The target is the DNA mismatch repair protein MutT from Schleiferiaceae.

Target sequence: MGKRFSIRVYAIIDLDSANHILATREFYKGVEMVKFPGGGMQWGEGIFDALHRELSEELGLELYDAEQFYVYEKPIISVFDPEISVIPIYYRVYPKQSFEIRNNEILQLLPLSVSESSINLLTFENDRQAMLYYLKNFSKK

Starting minibinder sequence: FREEIEYYLEKFKNENDKEIIEEIIRRLREIVKELKELMEEDPENYDEYDMDKEYAKVVIRSIKMQARRRGVFLDFLGDDQ

Folding the sequences together gives this model.
């Protein structure tokens, strides 16, 4: 296998006109974490197709509108696999339907207020920086 | 350091004793401190130390969250930034 890159696509899901967004509480390899939903792009997928598949699989959410808004540009090595260099790409998502947990790794849907007080709840620096960018560019409050 | 971090994660897995959990966190914080020092002292291996440091920090945050879920209130919940 060797060292490789993984394109990870994530969604900041707007729950109520930018007052709350959705994070998930997840458990993987003994580690509990709070993160934005999403996952790795598969061979032959487009970036939007990967996001759509991940949100459908994890939440049963079908995407209608999504806007790419942020790419985390600093180097990341996966904390779970040191041979994987991660490139996170973030989309804004506006759900038009209800959704639910469909992935065994997700313990809980966790609405976060769109405020600086929510940033430190996110486990990973890339999610924290994406949230900060979201606050500064899209928050009405 | 990854093996040592994973040892403490495994030691925590079924642990509910407040004092034992606090010792696990203290040991992990010592690992973070040592890694920060090595990043300055041995910059040739900076990336490896930084990766293990980030892993230890994620594990500490996880243990704090899981302990709270188990009903164990820890006395020293300062920042691990």
């Amino acid at each position: 296998m060797g060292k490789r890159f993984s394109i990870r696509v994530y969604a900041i899901i707007d729950l109520d006109s930018a007052n709350h967004i959705l994070a998930t509480r997840e458990f993987y390899k003994g580690v509990e974490m709070v993160k934005f939903p999403g996952g790795g792009m598969q061979w032959g997928e487009g970036i939007f197709d990967a996001l759509h598949r991940e949100l459908s699989e994890e939440l049963g959410l079908e995407l209608y509108d999504a806007e790419q808004f942020y790419v985390y540009e600093k180097p990341i090595i996966s904390v779970f696999d040191p041979e994987i260099s991660v490139i996170p790409i973030y989309y804004r998502v506006y759900p038009k339907q209800s959704f639910e947990i469909r992935n065994n790794e997700i313990l809980q849907l966790l609405p976060l207020s769109v405020s600086e007080s929510s940033i430190n709840l996110l486990t990973f620096e890339n999610d924290r920086q994406a949230m900060l960018y979201y606050l500064k560019n899209f928050s009405k409050k | 350091f990854r093996e040592e971090i994973e040892y403490y994660l495994e030691k925590f897995k079924n642990e509910n004793d407040k004092e034992i959990i606090e010792e696990i966190i203290r040991r992990l914080r010592e690992i973070v401190k040592e890694l920060k020092e090595l990043m300055e002292e041995d910059p040739e291996n900076y990336d490896e130390y930084d990766m293990d440091k980030e892993y230890a920090k994620v594990v500490i945050r996880s243990i704090k969250m899981q302990a709270r879920r188990r009903g164990v209130f820890l006395d020293f919940l300062g920042d691990d930034q």

Every structure and every effect on binding described here is a computed prediction, not a measurement.

What happens when the binder takes the mutations Ser62→Asn and Arg69→Lys? The variant comes out far behind in the prediction. In the parent sequence, both residues sit on the third helix: Ser62 rests against the target's Val31 and Glu32 and hydrogen-bonds to the Glu32 backbone, while Arg69 forms a salt bridge with that glutamate. The variant has no reliable placement on the target. Lysine keeps the charge, so the bulkier asparagine may be the greater disturbance.

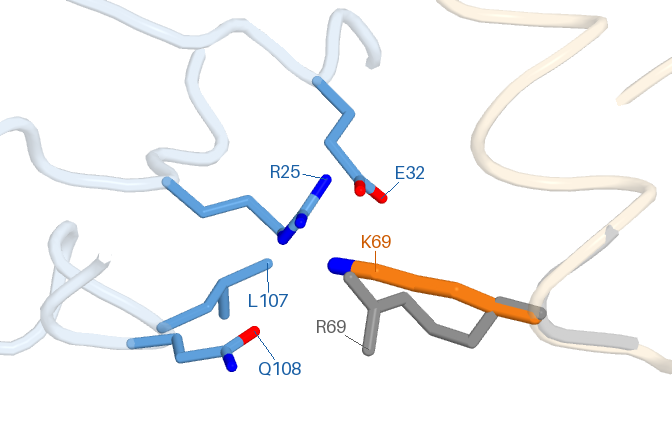
Arg69→Lys near the target's Arg25 and Glu32, with the variant overlaid on the parent's pose, the old side chain gray, the new one orange and target residues blue. Dashes in these pictures mark polar contacts in a single prediction; the text goes by what most predictions agree on, which may be fewer bonds.

How does the binder respond to Arg2→Val with Gln81→Asp? It is predicted to bind worse. Arg2, on the first helix, hydrogen-bonds to the backbone of the target's Val79, which a valine side chain cannot do. The binder's position 81 has no lasting contact before or after, making the lost bond the likelier cause.

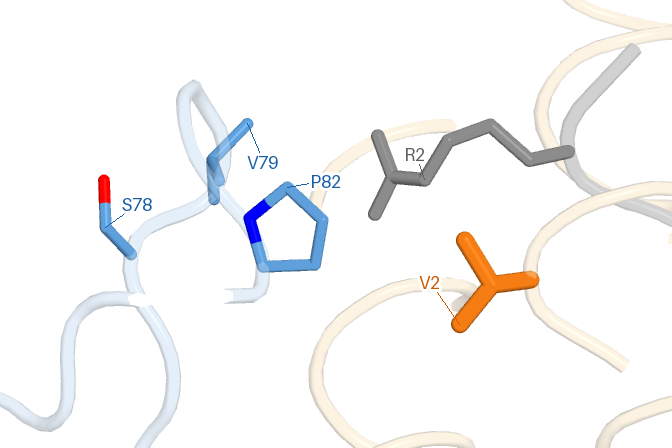
Arg2→Val beside the target's Ser78, Val79 and Pro82.

What about Arg2→Ser together with Arg69→Lys? The predicted effect is negative. Lys69 keeps the salt bridge to the target's Glu32, but serine loses the bond to Val79, presumably for lack of reach. Other contacts shift too: the binder's Leu9 leaves the target's Gly30, and its Arg61 trades a backbone bond to Asn120 for one to Thr123.

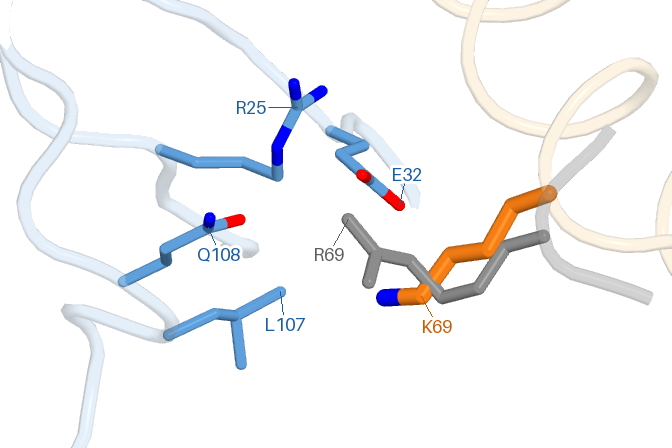
Arg69→Lys with the target's Arg25, Glu32, Leu107 and Gln108.

Where do Arg2→Ile and Val59→Ala leave the design? It is far inferior by the score, with no dependable pose. Isoleucine cannot supply the hydrogen bond to the target's Val79, and alanine shortens a third-helix residue that only grazed the target's Val31. Their shares of the damage cannot be separated.

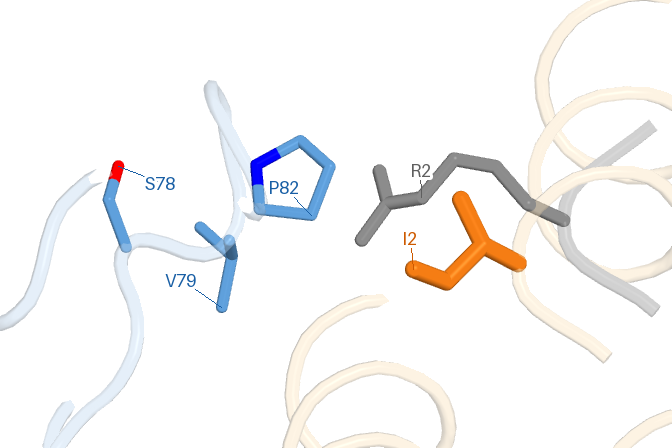
Arg2→Ile near the target's Ser78, Val79 and Pro82.

How do Ser62→Phe and Arg69→Glu fare? This variant is predicted to bind much worse, and its position on the target is uncertain. Phenylalanine has no hydroxyl and probably needs more room than serine had against the target's Val31 and Glu32. The glutamate also reverses the charge facing the target's Glu32 and Arg25, so the result cannot be pinned on either mutation.

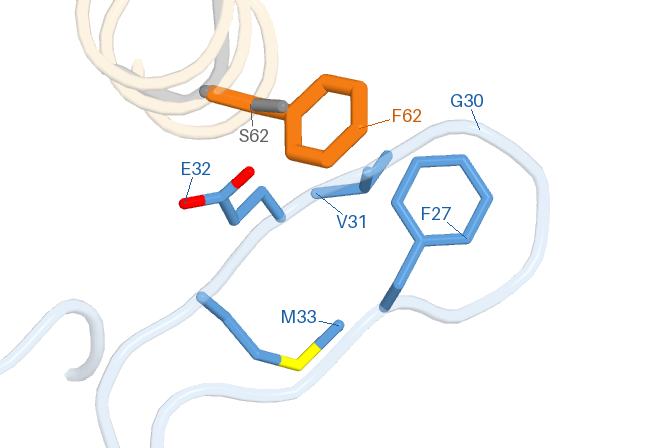
Ser62→Phe by the target's Phe27, Gly30, Val31 and Glu32, with the variant overlaid on the parent's pose.

What comes of combining Met51→Tyr, Ser62→Asp and Gln66→Lys? The predicted effect is strongly negative, and no convincing complex forms. All these binder positions touch the target in the parent: Met51 lies against Ile77 and Pro82, and Gln66 bonds to the Gly30 backbone while leaning on Glu32. Asp62 would bring a negative charge right up to the target's Glu32, one plausible problem among several.

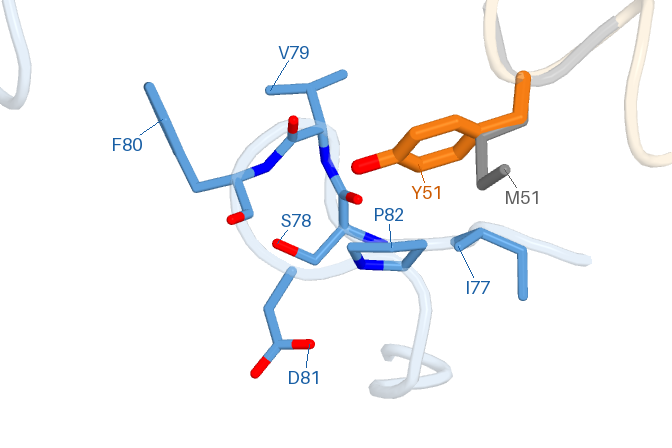
Met51→Tyr along the target's Ile77 to Pro82, with the variant overlaid on the parent's pose.

What do Met51→His, Glu54→Thr and Arg61→Ile do? The variant comes out behind in the prediction. His51 still meets the target's Ile77 and Pro82, and position 54 still just brushes Val79. The clearest change is at 61, where arginine hydrogen-bonded to the backbone of the target's Asn120 and Leu122. Isoleucine only skims Thr123 and Arg128, so the missing bonds probably contribute.

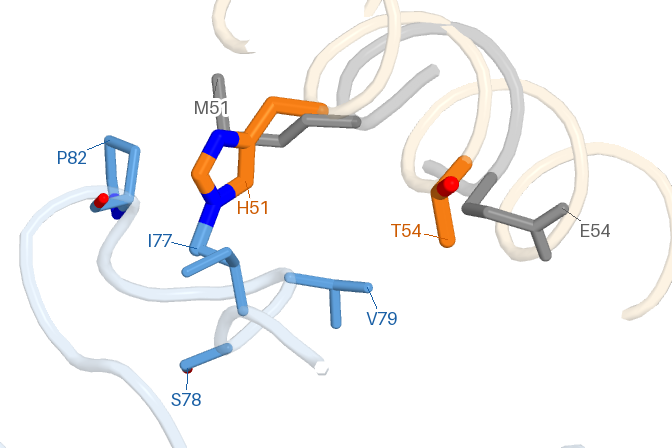
Met51→His and Glu54→Thr facing the target's Ile77, Val79 and Pro82.

And Leu9→Val paired with Ser62→Tyr? It falls far behind in the prediction, without a settled pose. Valine shortens the first-helix side chain that touched the target's Gly30, and tyrosine puts a ring where serine fitted against Val31 and Glu32. Every replacement of Ser62 has now accompanied a lost pose, which suggests a tight space, though none was tested alone.

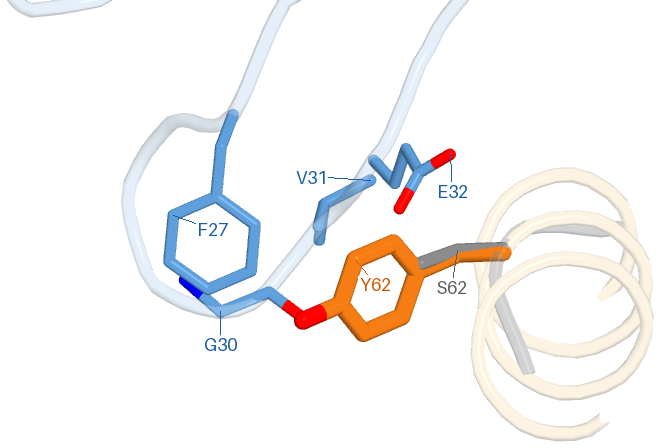
Ser62→Tyr near the target's Gly30, Val31 and Glu32, with the variant overlaid on the parent's pose.

What is the effect of Glu54→Val, Arg69→Glu and Phe76→Asp? The variant is predicted to bind better and becomes the parent sequence. Arg69 paired with the target's Glu32 but sat near its positive Arg25. Glu69 does the reverse, bridging to Arg25 while lying near Glu32. Val54 only grazes the target's Val79, and the binder's loop position 76 stays off the interface. The new charge pairing may help, but it is not isolated, and it did not rescue the earlier Phe62 variant.

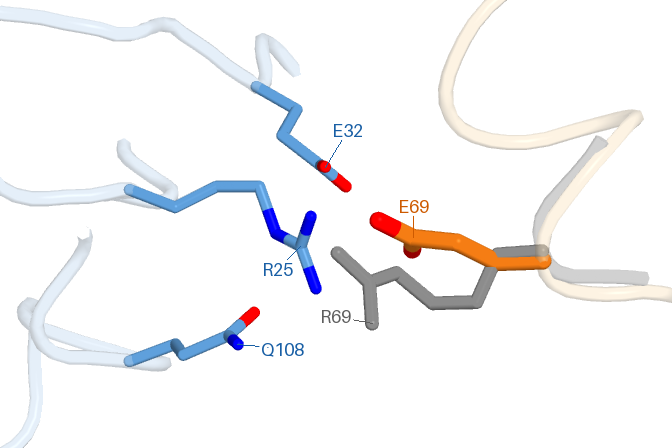
Arg69→Glu with the target's Arg25, Glu32 and Gln108.

How does this parent take Arg61→Glu, Met65→Arg and Gln66→Tyr? The result is much inferior by the score, and the binder cannot be placed reliably. Glu61 might seem to suit the target's nearby Arg128, but it cannot donate arginine's hydrogen bond to the Asn120 backbone. The other mutations replace residues that rested on the target's Glu32, including the glutamine bonded to Gly30, so several supports change at once.

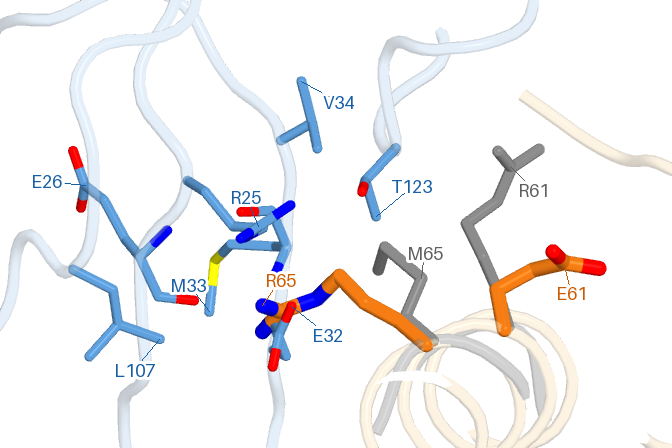
Met65→Arg and Arg61→Glu near the target's Arg25, Glu32 and Thr123, with the variant overlaid on the parent's pose.

What follows from Met39→Ala and Met51→Val? The predicted effect is positive, and both mutations are carried forward. Position 39, on the second helix, makes no steady contact. Val51 keeps the target's Ile77 and gives up Pro82, while the binder's Val54 now packs against the target's Val79. A compact hydrophobic residue at 51 may let the helix settle closer to this loop, although Ala39 could contribute indirectly.

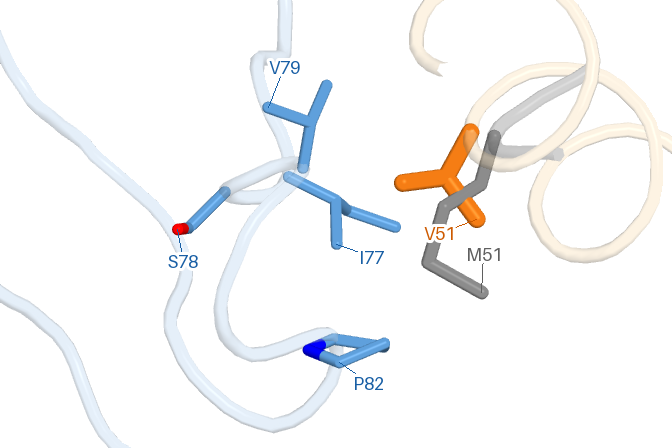
Met51→Val next to the target's Ile77, Ser78, Val79 and Pro82.

How do Phe1→Met and Gly78→Glu compare with that parent? They come out ahead in the prediction and join the parent sequence. Both lie in loops at the ends of the binder, and neither holds a contact with the target before or after. The contacts do not explain this gain.

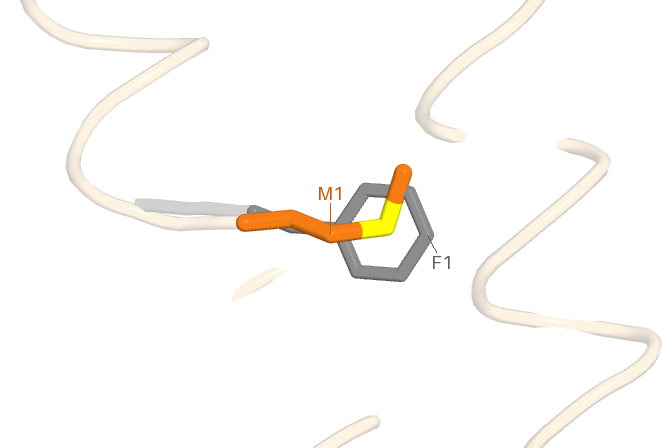
Phe1→Met, with no target residue close enough to draw.

What happens with Arg61→Tyr, Met65→Arg and Glu69→Lys? The variant is predicted to bind far worse. Arg65 and Lys69 both form salt bridges with the target's Glu32, but the bridge to its Arg25 is gone, and Arg65 now presses a like charge against that residue. Tyr61 loses the backbone bonds to the target's Asn120 and Leu122, and the binder's Val58 loses Phe124. Pairing with Glu32 apparently cannot make up for all this.

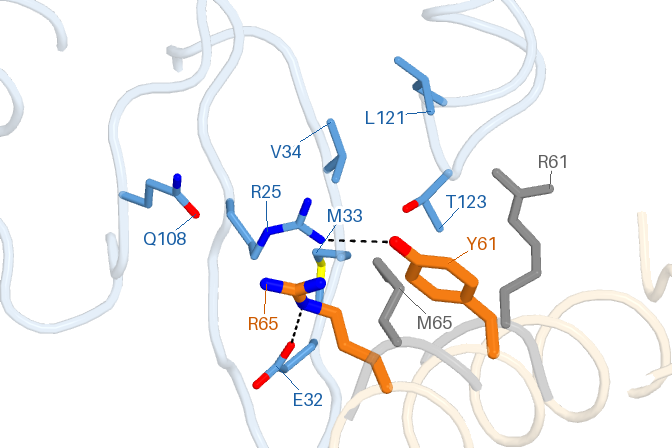
Met65→Arg and Arg61→Tyr among the target's Arg25, Glu32, Val34 and Thr123.

What does Val58→Met do alongside Glu69→Lys? The predicted effect is large and negative. Val58 sits against the target's Thr123 and Phe124; methionine keeps these and also reaches Val31, Val79 and Phe80. Lys69 again swaps the target's Arg25 for Glu32, and the binder's Gln81 loses a hydrogen bond to the target's Asn120. Methionine may crowd the site, or the charge reversal may outweigh the extra packing.

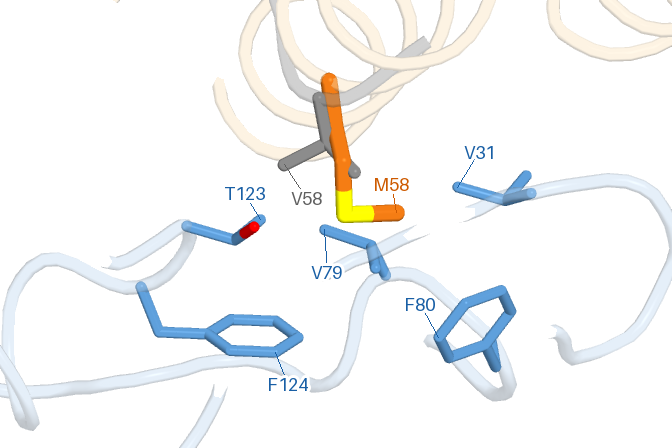
Val58→Met among the target's Val31, Val79, Phe80, Thr123 and Phe124.

How does the combination of Arg2→Lys, Val51→Ser and Met65→Leu perform? It comes out well behind in the prediction. Lys2 keeps the bond to the target's Val79 but loses the packing on Pro82 that arginine has in this parent. Ser51 still touches the target's Ile77 and Leu65 its Glu32, while the binder's Asp47 slips off Ile77. These modest changes hardly explain so large a drop, though polar serine may be a poor partner for isoleucine.

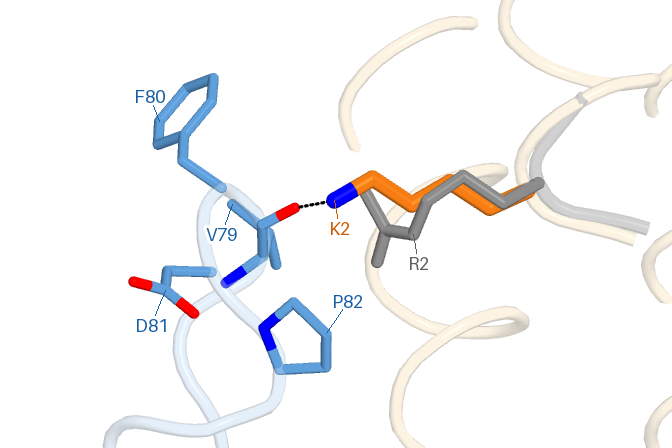
Arg2→Lys beside the target's Val79, Phe80, Asp81 and Pro82.

What about Tyr55→Glu with Arg61→Asn? The variant is far inferior by the score and has no trustworthy pose. Tyr55 covered the target's Val79, a hydrophobic surface that should suit a ring better than a carboxylate. Asparagine can donate hydrogen bonds, but is probably too short to replace arginine at the backbone of the target's Asn120 and Leu122.

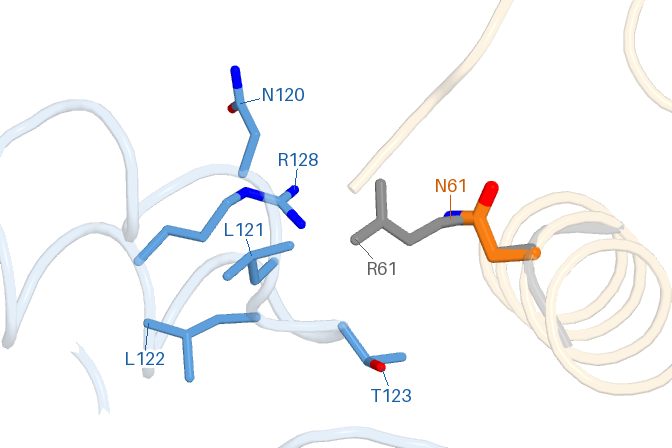
Arg61→Asn near the target's Asn120, Leu122 and Arg128, with the variant overlaid on the parent's pose.

Where do Arg2→Phe and Val51→Tyr lead? This variant is predicted to bind much worse. Tyr51 spreads across the target's Ile77, Ser78, Val79 and Pro82, with hydrogen bonds to the backbone of Ser78 and Val79. However, Phe2 loses arginine's hold on that loop, and the binder's Asp47, Val54 and Tyr55 all lose their packing against it. The large ring may gain its contacts by displacing its neighbors.

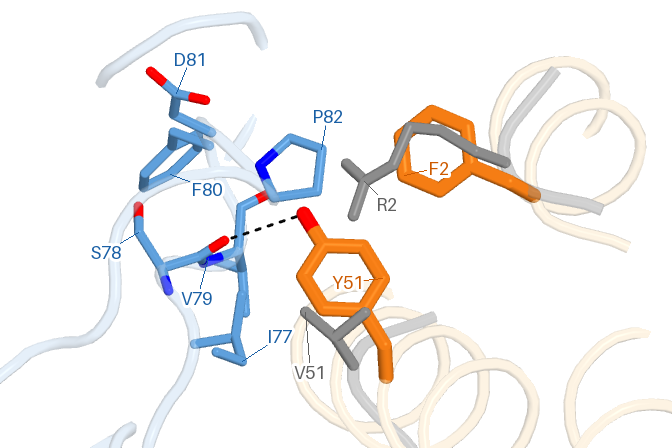
Val51→Tyr and Arg2→Phe along the target's Ile77 to Pro82.

How does the binder do with Val58→Thr and Val59→Leu? It is inferior by the score. Threonine is about the size of valine but more polar, and it keeps the target's Phe124 while losing Thr123. Leu59 loses valine's faint touch on the target's Val31. Together with the methionine variant, this suggests that position 58 prefers a side chain both compact and nonpolar.

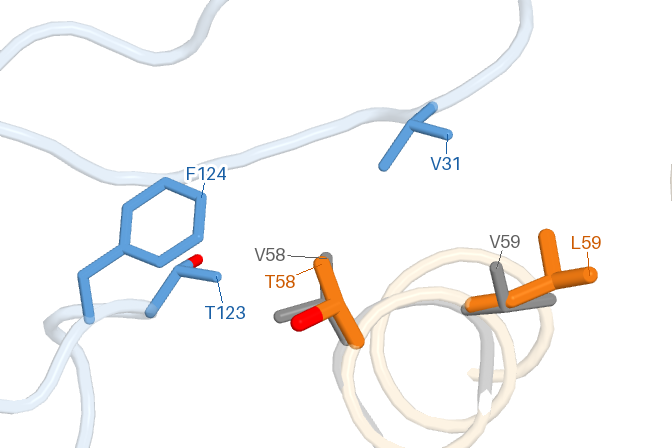
Val58→Thr and Val59→Leu near the target's Val31, Thr123 and Phe124.

What results from Arg61→Lys and Gln66→His? The variant comes out behind in the prediction. Lysine preserves the backbone bonds to the target's Asn120 and Leu122. His66 loses glutamine's bond to the target's Gly30 and only brushes Phe27 and Glu32, which makes it the likelier source of the decline.

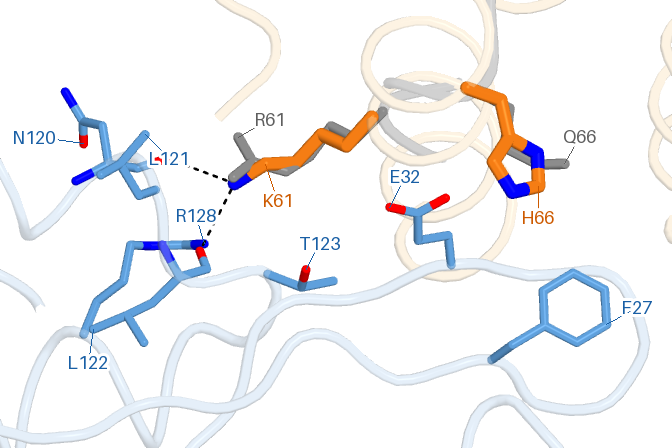
Arg61→Lys and Gln66→His with the target's Phe27, Glu32, Asn120 and Leu122.

The best design is therefore the parent sequence reached with Phe1→Met and Gly78→Glu, which also carries Met39→Ala, Met51→Val, Glu54→Val, Arg69→Glu and Phe76→Asp. It is predicted to bind far better than the starting design, with a confidently modelled interface.

Final sequence: MREEIEYYLEKFKNENDKEIIEEIIRRLREIVKELKELAEEDPENYDEYDVDKVYAKVVIRSIKMQARERGVFLDDLEDDQ

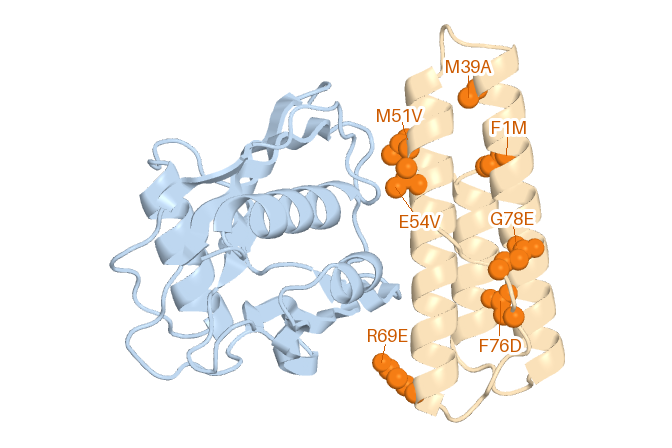
The final complex, with the target pale blue, the binder pale orange and side chains that differ from the start as orange spheres.

Since mutations always came in groups, each positional preference is an inference. The predictions favor a binder that rests its third helix on the target and hydrogen-bonds to exposed backbone. That means Arg2 reaching the target's Val79, a long donor such as Arg61 reaching Asn120 and Leu122, and Gln66 reaching Gly30. Against the target's Val31 and Glu32 they favor the small Ser62, with Met65 alongside, and facing its Arg25 they favor an acidic residue at 69.

For packing, the predictions favor compact hydrophobic side chains on the binder: Val51 on the target's Ile77, Val54 on Val79, and Val58 on Thr123 and Phe124. Tyr55 adds cover over the target's Val79, and Leu9 meets its Gly30. They argue against enlarging Ser62, giving up the backbone bonds, placing positive charge at 65 or 69, and putting bulky or polar residues at 51 or 58, even when a larger side chain touches more of the target.